Minibinder design against a PTS sugar transporter subunit IIA from Agrococcus

Target sequence: MTEAREGMTEESLVALNRDLPNKDAVLELLAQMFTDAGRAADSERILVGLRAREEEVSTAMGFGFAIPHTKSAAASRASVAYLELNQAIRWSDEQVGQVLSIIVPEDGADAHLNILAKLARKLIDEDFRDRLSSAETSAEVVELLDT

Starting binder, 79 residues: MKLSEKEKKELEKEIKEFAASAAMAIKEGSFEYALKEAKEKSPEVEEILKKFIKEHKPIHKNPQKSALKLIEILMKKFQ

The site combines a helical stretch of the target, L113 to I124, with the V57 to F63 loop and nearby R53 and H69. Binder helix 1 presents A20 and M24 to nonpolar side chains, while its E28 pairs with target R53. Binder helix 2 contributes Y33 and E37, and the start of helix 4 meets the target loop. All structures and binding outcomes here are predictions, with no affinity measurements behind them. Each candidate is compared with the parent sequence, the best design up to that point.

Candidate 1. K16I+K27R is predicted to weaken binding greatly. In the parent, binder K16 rests against target I124, and binder K27 hydrogen bonds to the backbone of target S58 and A60. The candidate has no reliable placement, so neither substitution can be singled out.

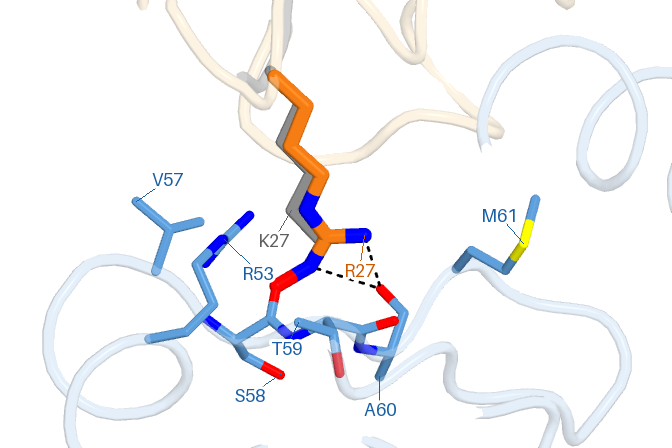
K27R beside target V57, S58 and A60, with the old side chain gray, the new one orange and target residues blue. Dashes in these pictures mark polar contacts in a single prediction; only those that persist from model to model count as bonds in the text.

Candidate 2. A20L+K61E is strongly disfavored by the calculation. Binder A20 lies against target A120 and I124, and binder K61 against target V57. No dependable complex emerges. Leucine may crowd the target helix, although the charge reversal could also contribute.

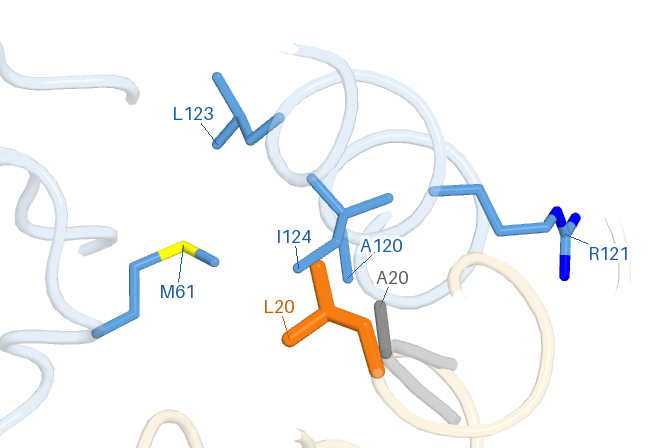
A20L laid onto the parent's pose, near target A120, R121 and I124.

Candidate 3. With M24S, predicted affinity decreases sharply. The methionine reaches target M61, L116 and A120, and with serine the binder's position becomes uncertain. A short polar side chain probably leaves this hydrophobic patch unfilled.

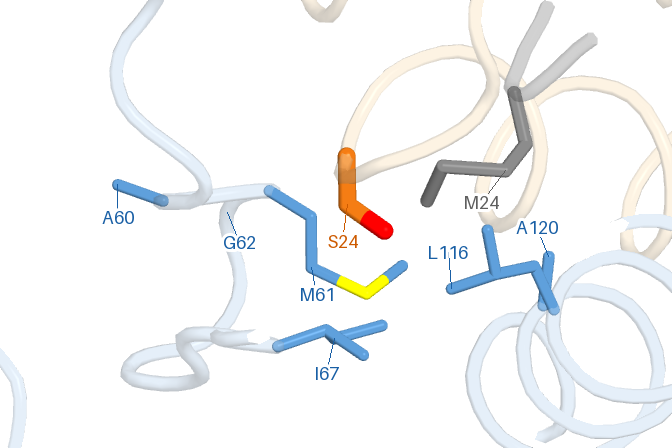
M24S laid onto the parent's pose, near target M61, L116 and A120.

Candidate 4. E17Y+Y33L gives a large predicted loss. Binder E17 lies along target R121, while binder Y33 covers target L113, N114 and A117 and hydrogen bonds to N114. The model cannot settle on a complex, and either the lost acid or the lost phenol ring could be responsible.

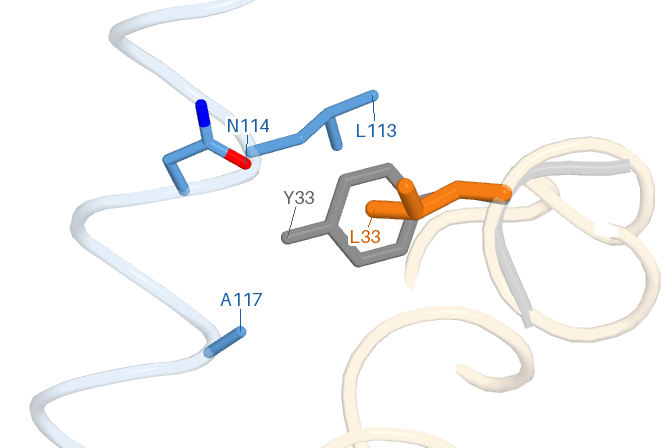
Y33L beside target L113, N114 and A117.

Candidate 5. K27T+S66T is predicted to bind much better. Binder T27 gives up the lysine's backbone hydrogen bonds and only grazes target V57, while binder position 66 has no lasting target contact before or after. Binder M24 adds a contact with target I67. This may reflect better seating of helix 1, but the contacts hardly explain so large a change, and neither substitution is isolated. Both enter the parent sequence.

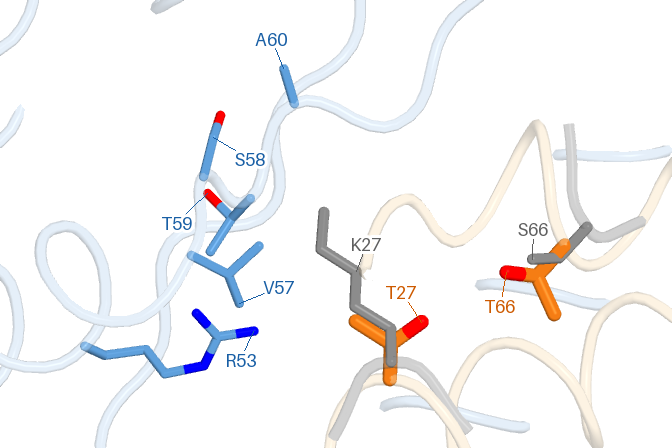
K27T+S66T, with target R53, V57, S58 and A60 drawn.

Candidate 6. M24I is predicted to strengthen binding. Isoleucine retains the methionine's contacts with target L116 and A120 but loses M61 and I67. The benefit therefore seems to come from something other than reach, perhaps a less flexible side chain that remains large and nonpolar. I24 is carried forward.

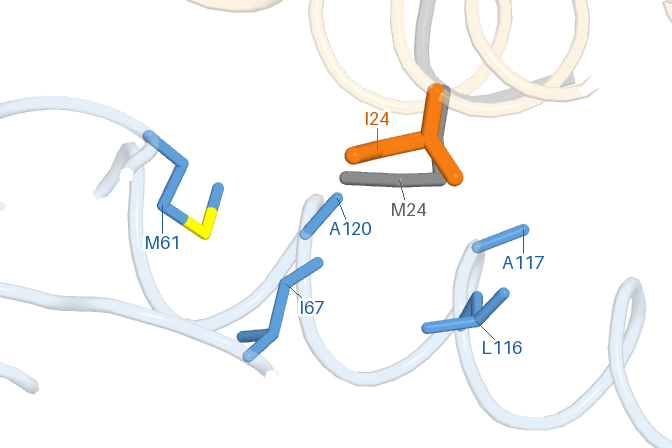
M24I among target M61, I67, L116 and A120.

Candidate 7. Predicted affinity decreases steeply with Y33F+E37M. Binder F33 still touches target L113 and N114 but lacks the hydroxyl that bonded to N114. Binder M37 cannot maintain the salt bridge to target R121, and binder I24 loses target A120. Both polar links disappear together, so their separate value is unknown.

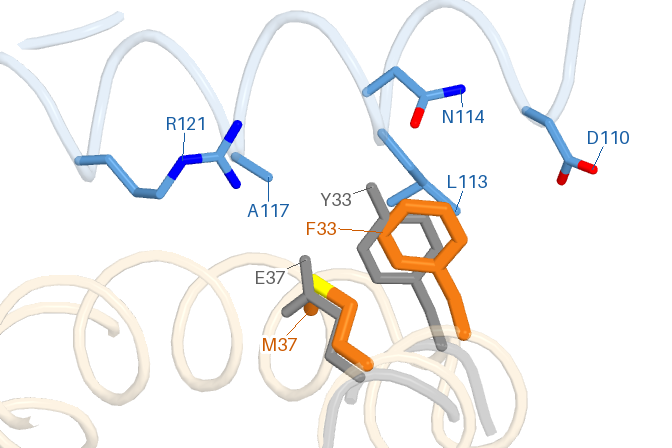
Y33F+E37M beside target L113, N114 and R121.

Candidate 8. T27K+L68E is favored by the calculation. The restored lysine lies against target V57, where threonine only brushed V57 and R53. Neither residue at binder position 68 holds a target contact. Elsewhere, binder I24 reaches target I67, binder N62 gains contact with target M61 and a hydrogen bond to target E94, and binder K61 leaves V57. These shifts suggest a favorable adjustment of the interface, attributable only to the pair. The parent sequence takes both substitutions.

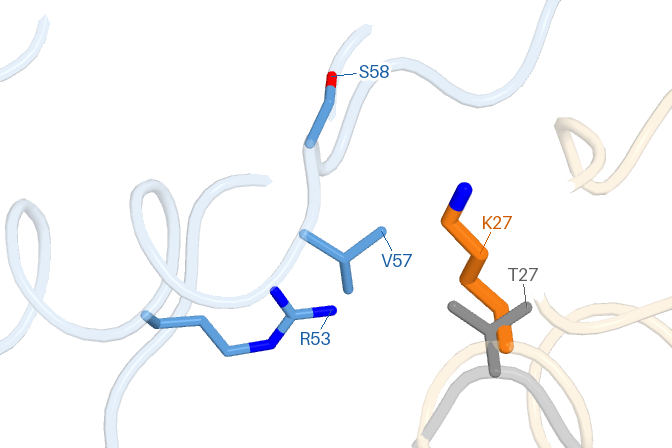
T27K near target R53, V57 and S58.

Candidate 9. E17D+Q64E is predicted to bind far worse. Binder E17 contacts target R121, and binder Q64 lies over target G62 and F63, hydrogen bonding to the backbone of M61 and F63. Shortening one side chain while charging the other leaves no trustworthy complex in which to separate their effects.

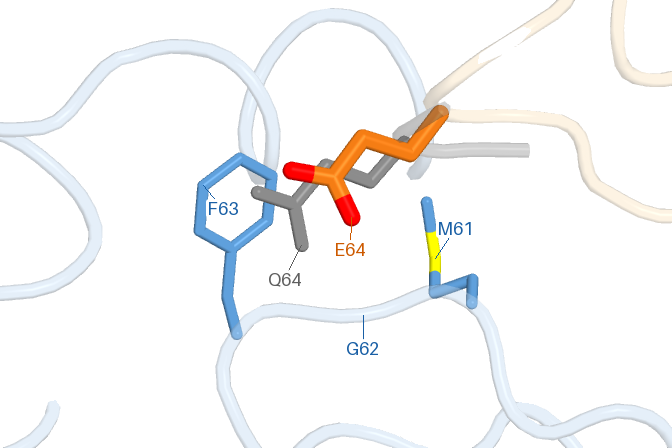
Q64E beside target M61, G62 and F63.

Candidate 10. A67V produces a predicted loss. Like alanine, the binder's valine only skims target I124. Binder K27 regains its hydrogen bonds to the backbone of target S58 and A60, but binder N62 loses target M61 and E94. The added bulk may shift helix 4 and the loop before it.

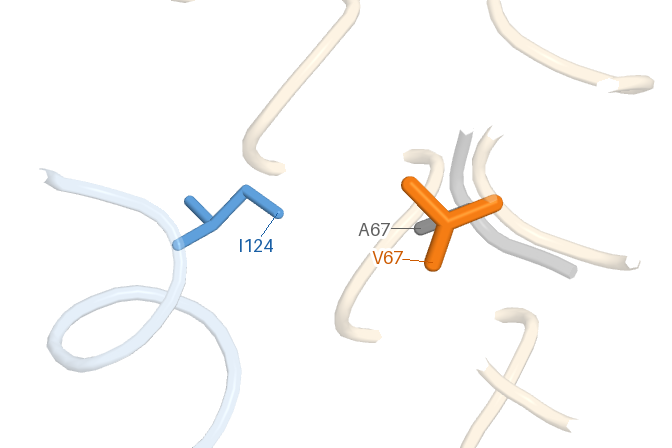
A67V near target I124.

Candidate 11. Q64E is predicted to weaken binding. Glutamate still touches target F63 but loses G62 and both backbone hydrogen bonds, plausibly in part because it lacks glutamine's amide donor. Binder N62 loses its M61 contact and E94 bond, and binder E28 fits less closely against target H69. Renewed contacts from binder K27 and K61 to the target loop do not compensate. The decline is smaller than in candidate 9, suggesting that E17D adds a penalty there.

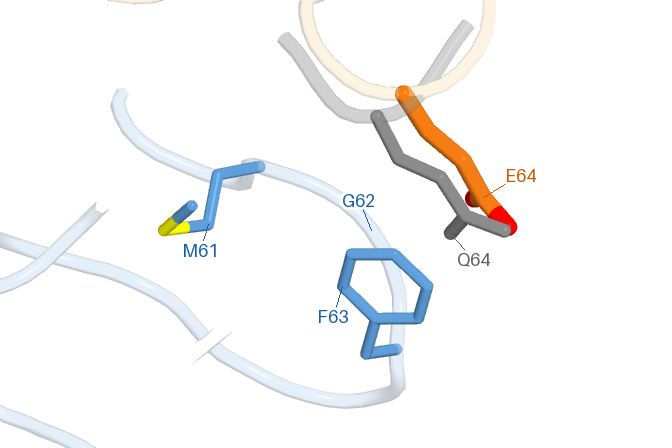
Q64E next to target M61, G62 and F63.

Candidate 12. For A20V, the predicted loss is large. Alanine fits against target A120 and I124, whereas the valine variant has no well-defined binding mode. Together with the earlier leucine candidate, this suggests little spare room between the two helices.

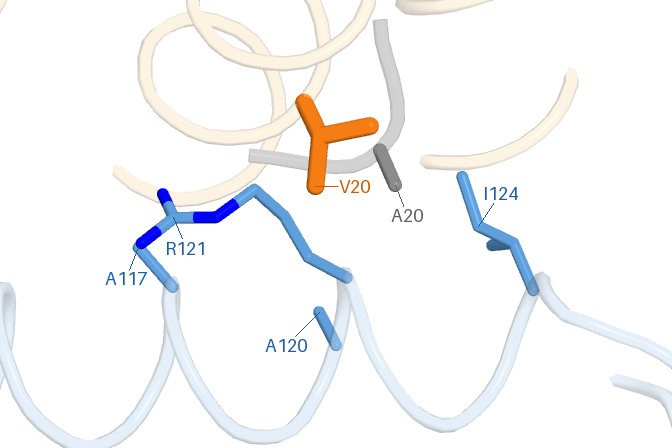
A20V facing target A117, A120, R121 and I124.

Candidate 13. The calculation heavily disfavors A20L+E28K. Binder E28 forms a salt bridge with target R53, hydrogen bonds to H69 and touches L113 and L116. Lysine would bring a positive charge toward that arginine, while leucine again enlarges binder position 20. Either could explain the absence of a credible complex.

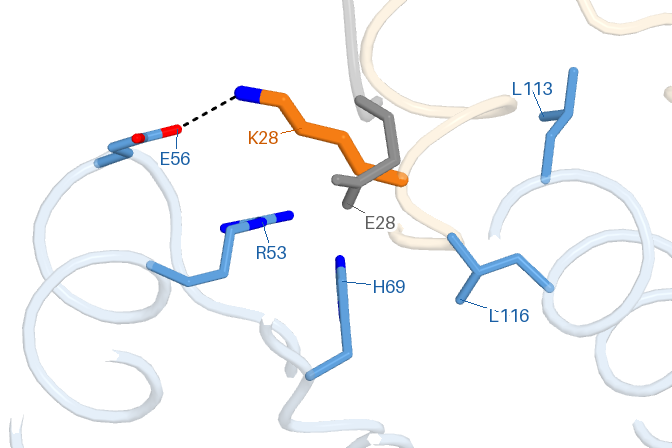
E28K near target R53, H69, L113 and L116.

Candidate 14. P63I+Q64H is predicted to bind much worse. Binder I63 keeps proline's contact with target M61 and adds target I67, and binder Y33 gains target D110. Binder H64 stays over target G62 and F63 without glutamine's hydrogen bonds, and binder N62 loses M61. Those lost bonds may matter, as may removing proline from the start of a helix.

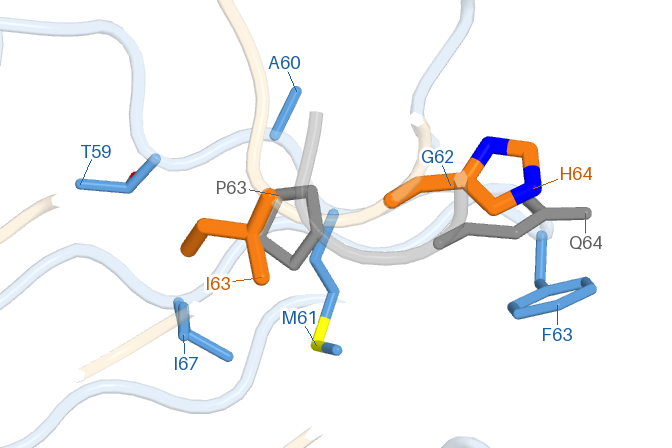
P63I+Q64H beside target M61, G62, F63 and I67.

Candidate 15. E28V+N62L brings a major decrease in predicted affinity. The side chains replaced are those bonding to target R53 and H69, and to target E94, respectively. Their nonpolar replacements cannot form such bonds, and the binder is not placed reliably. Each substitution's share is unresolved.

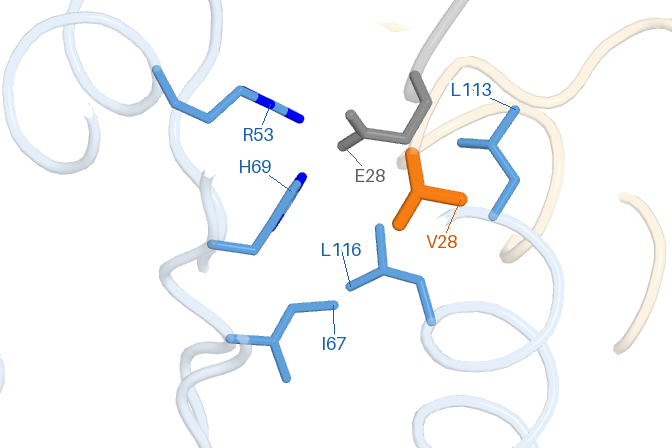
E28V near target R53, H69, L113 and L116.

Candidate 16. I24T is predicted to weaken binding severely. Isoleucine contacts target I67, L116 and A120, while the threonine variant finds no convincing orientation. Threonine keeps the branching but is smaller and polar, which supports the inference from serine that this position needs hydrophobic bulk.

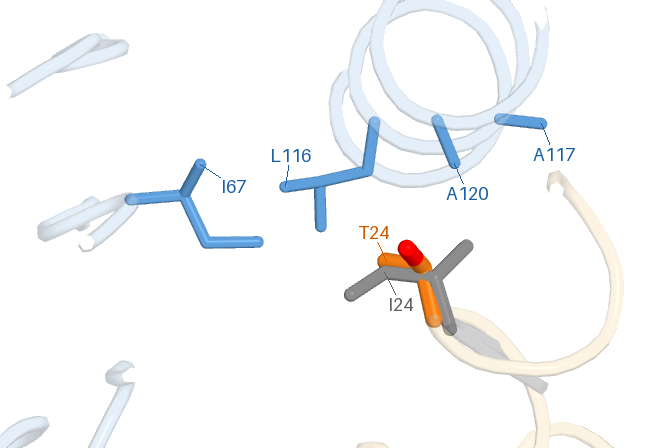
I24T laid onto the parent's pose, near target I67, L116 and A120.

Candidate 17. A25Q+Q64E shows a large predicted loss. Binder A25 has no persistent target contact, while binder Q64 bonds to the target loop, and the candidate's complex is uncertain. Q64E alone costs less, so A25Q appears to add harm, possibly by disturbing the binder's own packing.

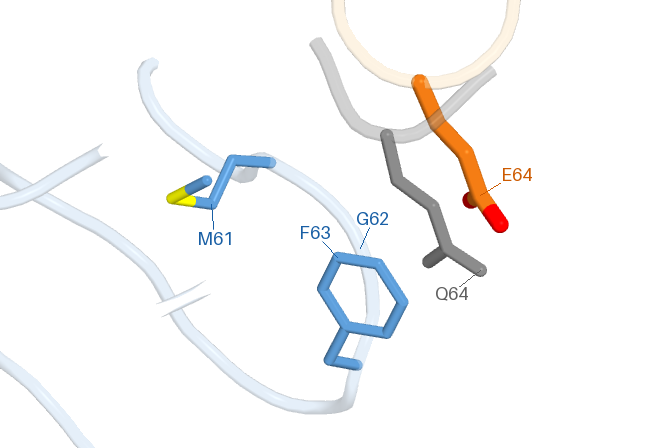
Q64E alongside target M61, G62 and F63.

The best design is candidate 8, which differs from the start by M24I+S66T+L68E, with K27 restored. It is predicted to bind far better than the starting binder, and its interface is modelled with confidence.

Final sequence: MKLSEKEKKELEKEIKEFAASAAIAIKEGSFEYALKEAKEKSPEVEEILKKFIKEHKPIHKNPQKTAEKLIEILMKKFQ

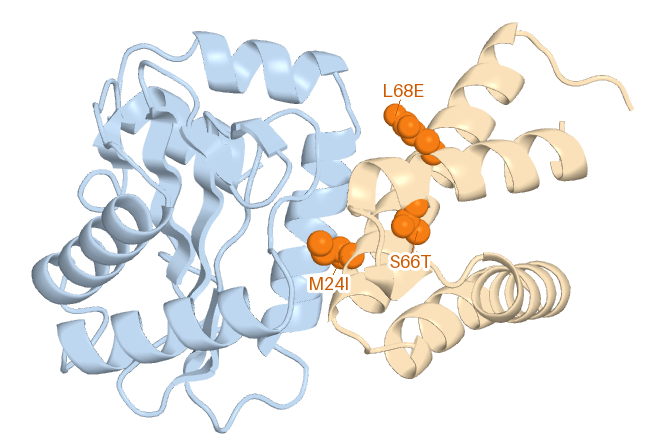
The whole final complex, with the target pale blue, the binder pale orange and side chains that differ from the start as orange spheres.

The predictions favor a close nonpolar fit against this target's helix: alanine at binder position 20, facing target A120 and I124, and a sizeable hydrophobic residue at 24, preferably isoleucine, facing target I67, L116 and A120. At the target loop they favor binder Q64, with its hydrogen bonds to the backbone, over glutamate.

The favored design also keeps binder E28 at target R53 and H69; E17, S21 and E37 around target R121; Y33 at target N114; N62 at target E94; and P63 against target M61. Evidence for these is less direct, since S21 is untested and the others change only in pairs. Binder position 27 accepts lysine or threonine in favored candidates, and T66 and E68 are retained without a direct interface role.

The calculations argue against enlarging binder A20 or A67, putting a small polar residue at 24, charging position 64, or trading the surrounding polar links for nonpolar side chains.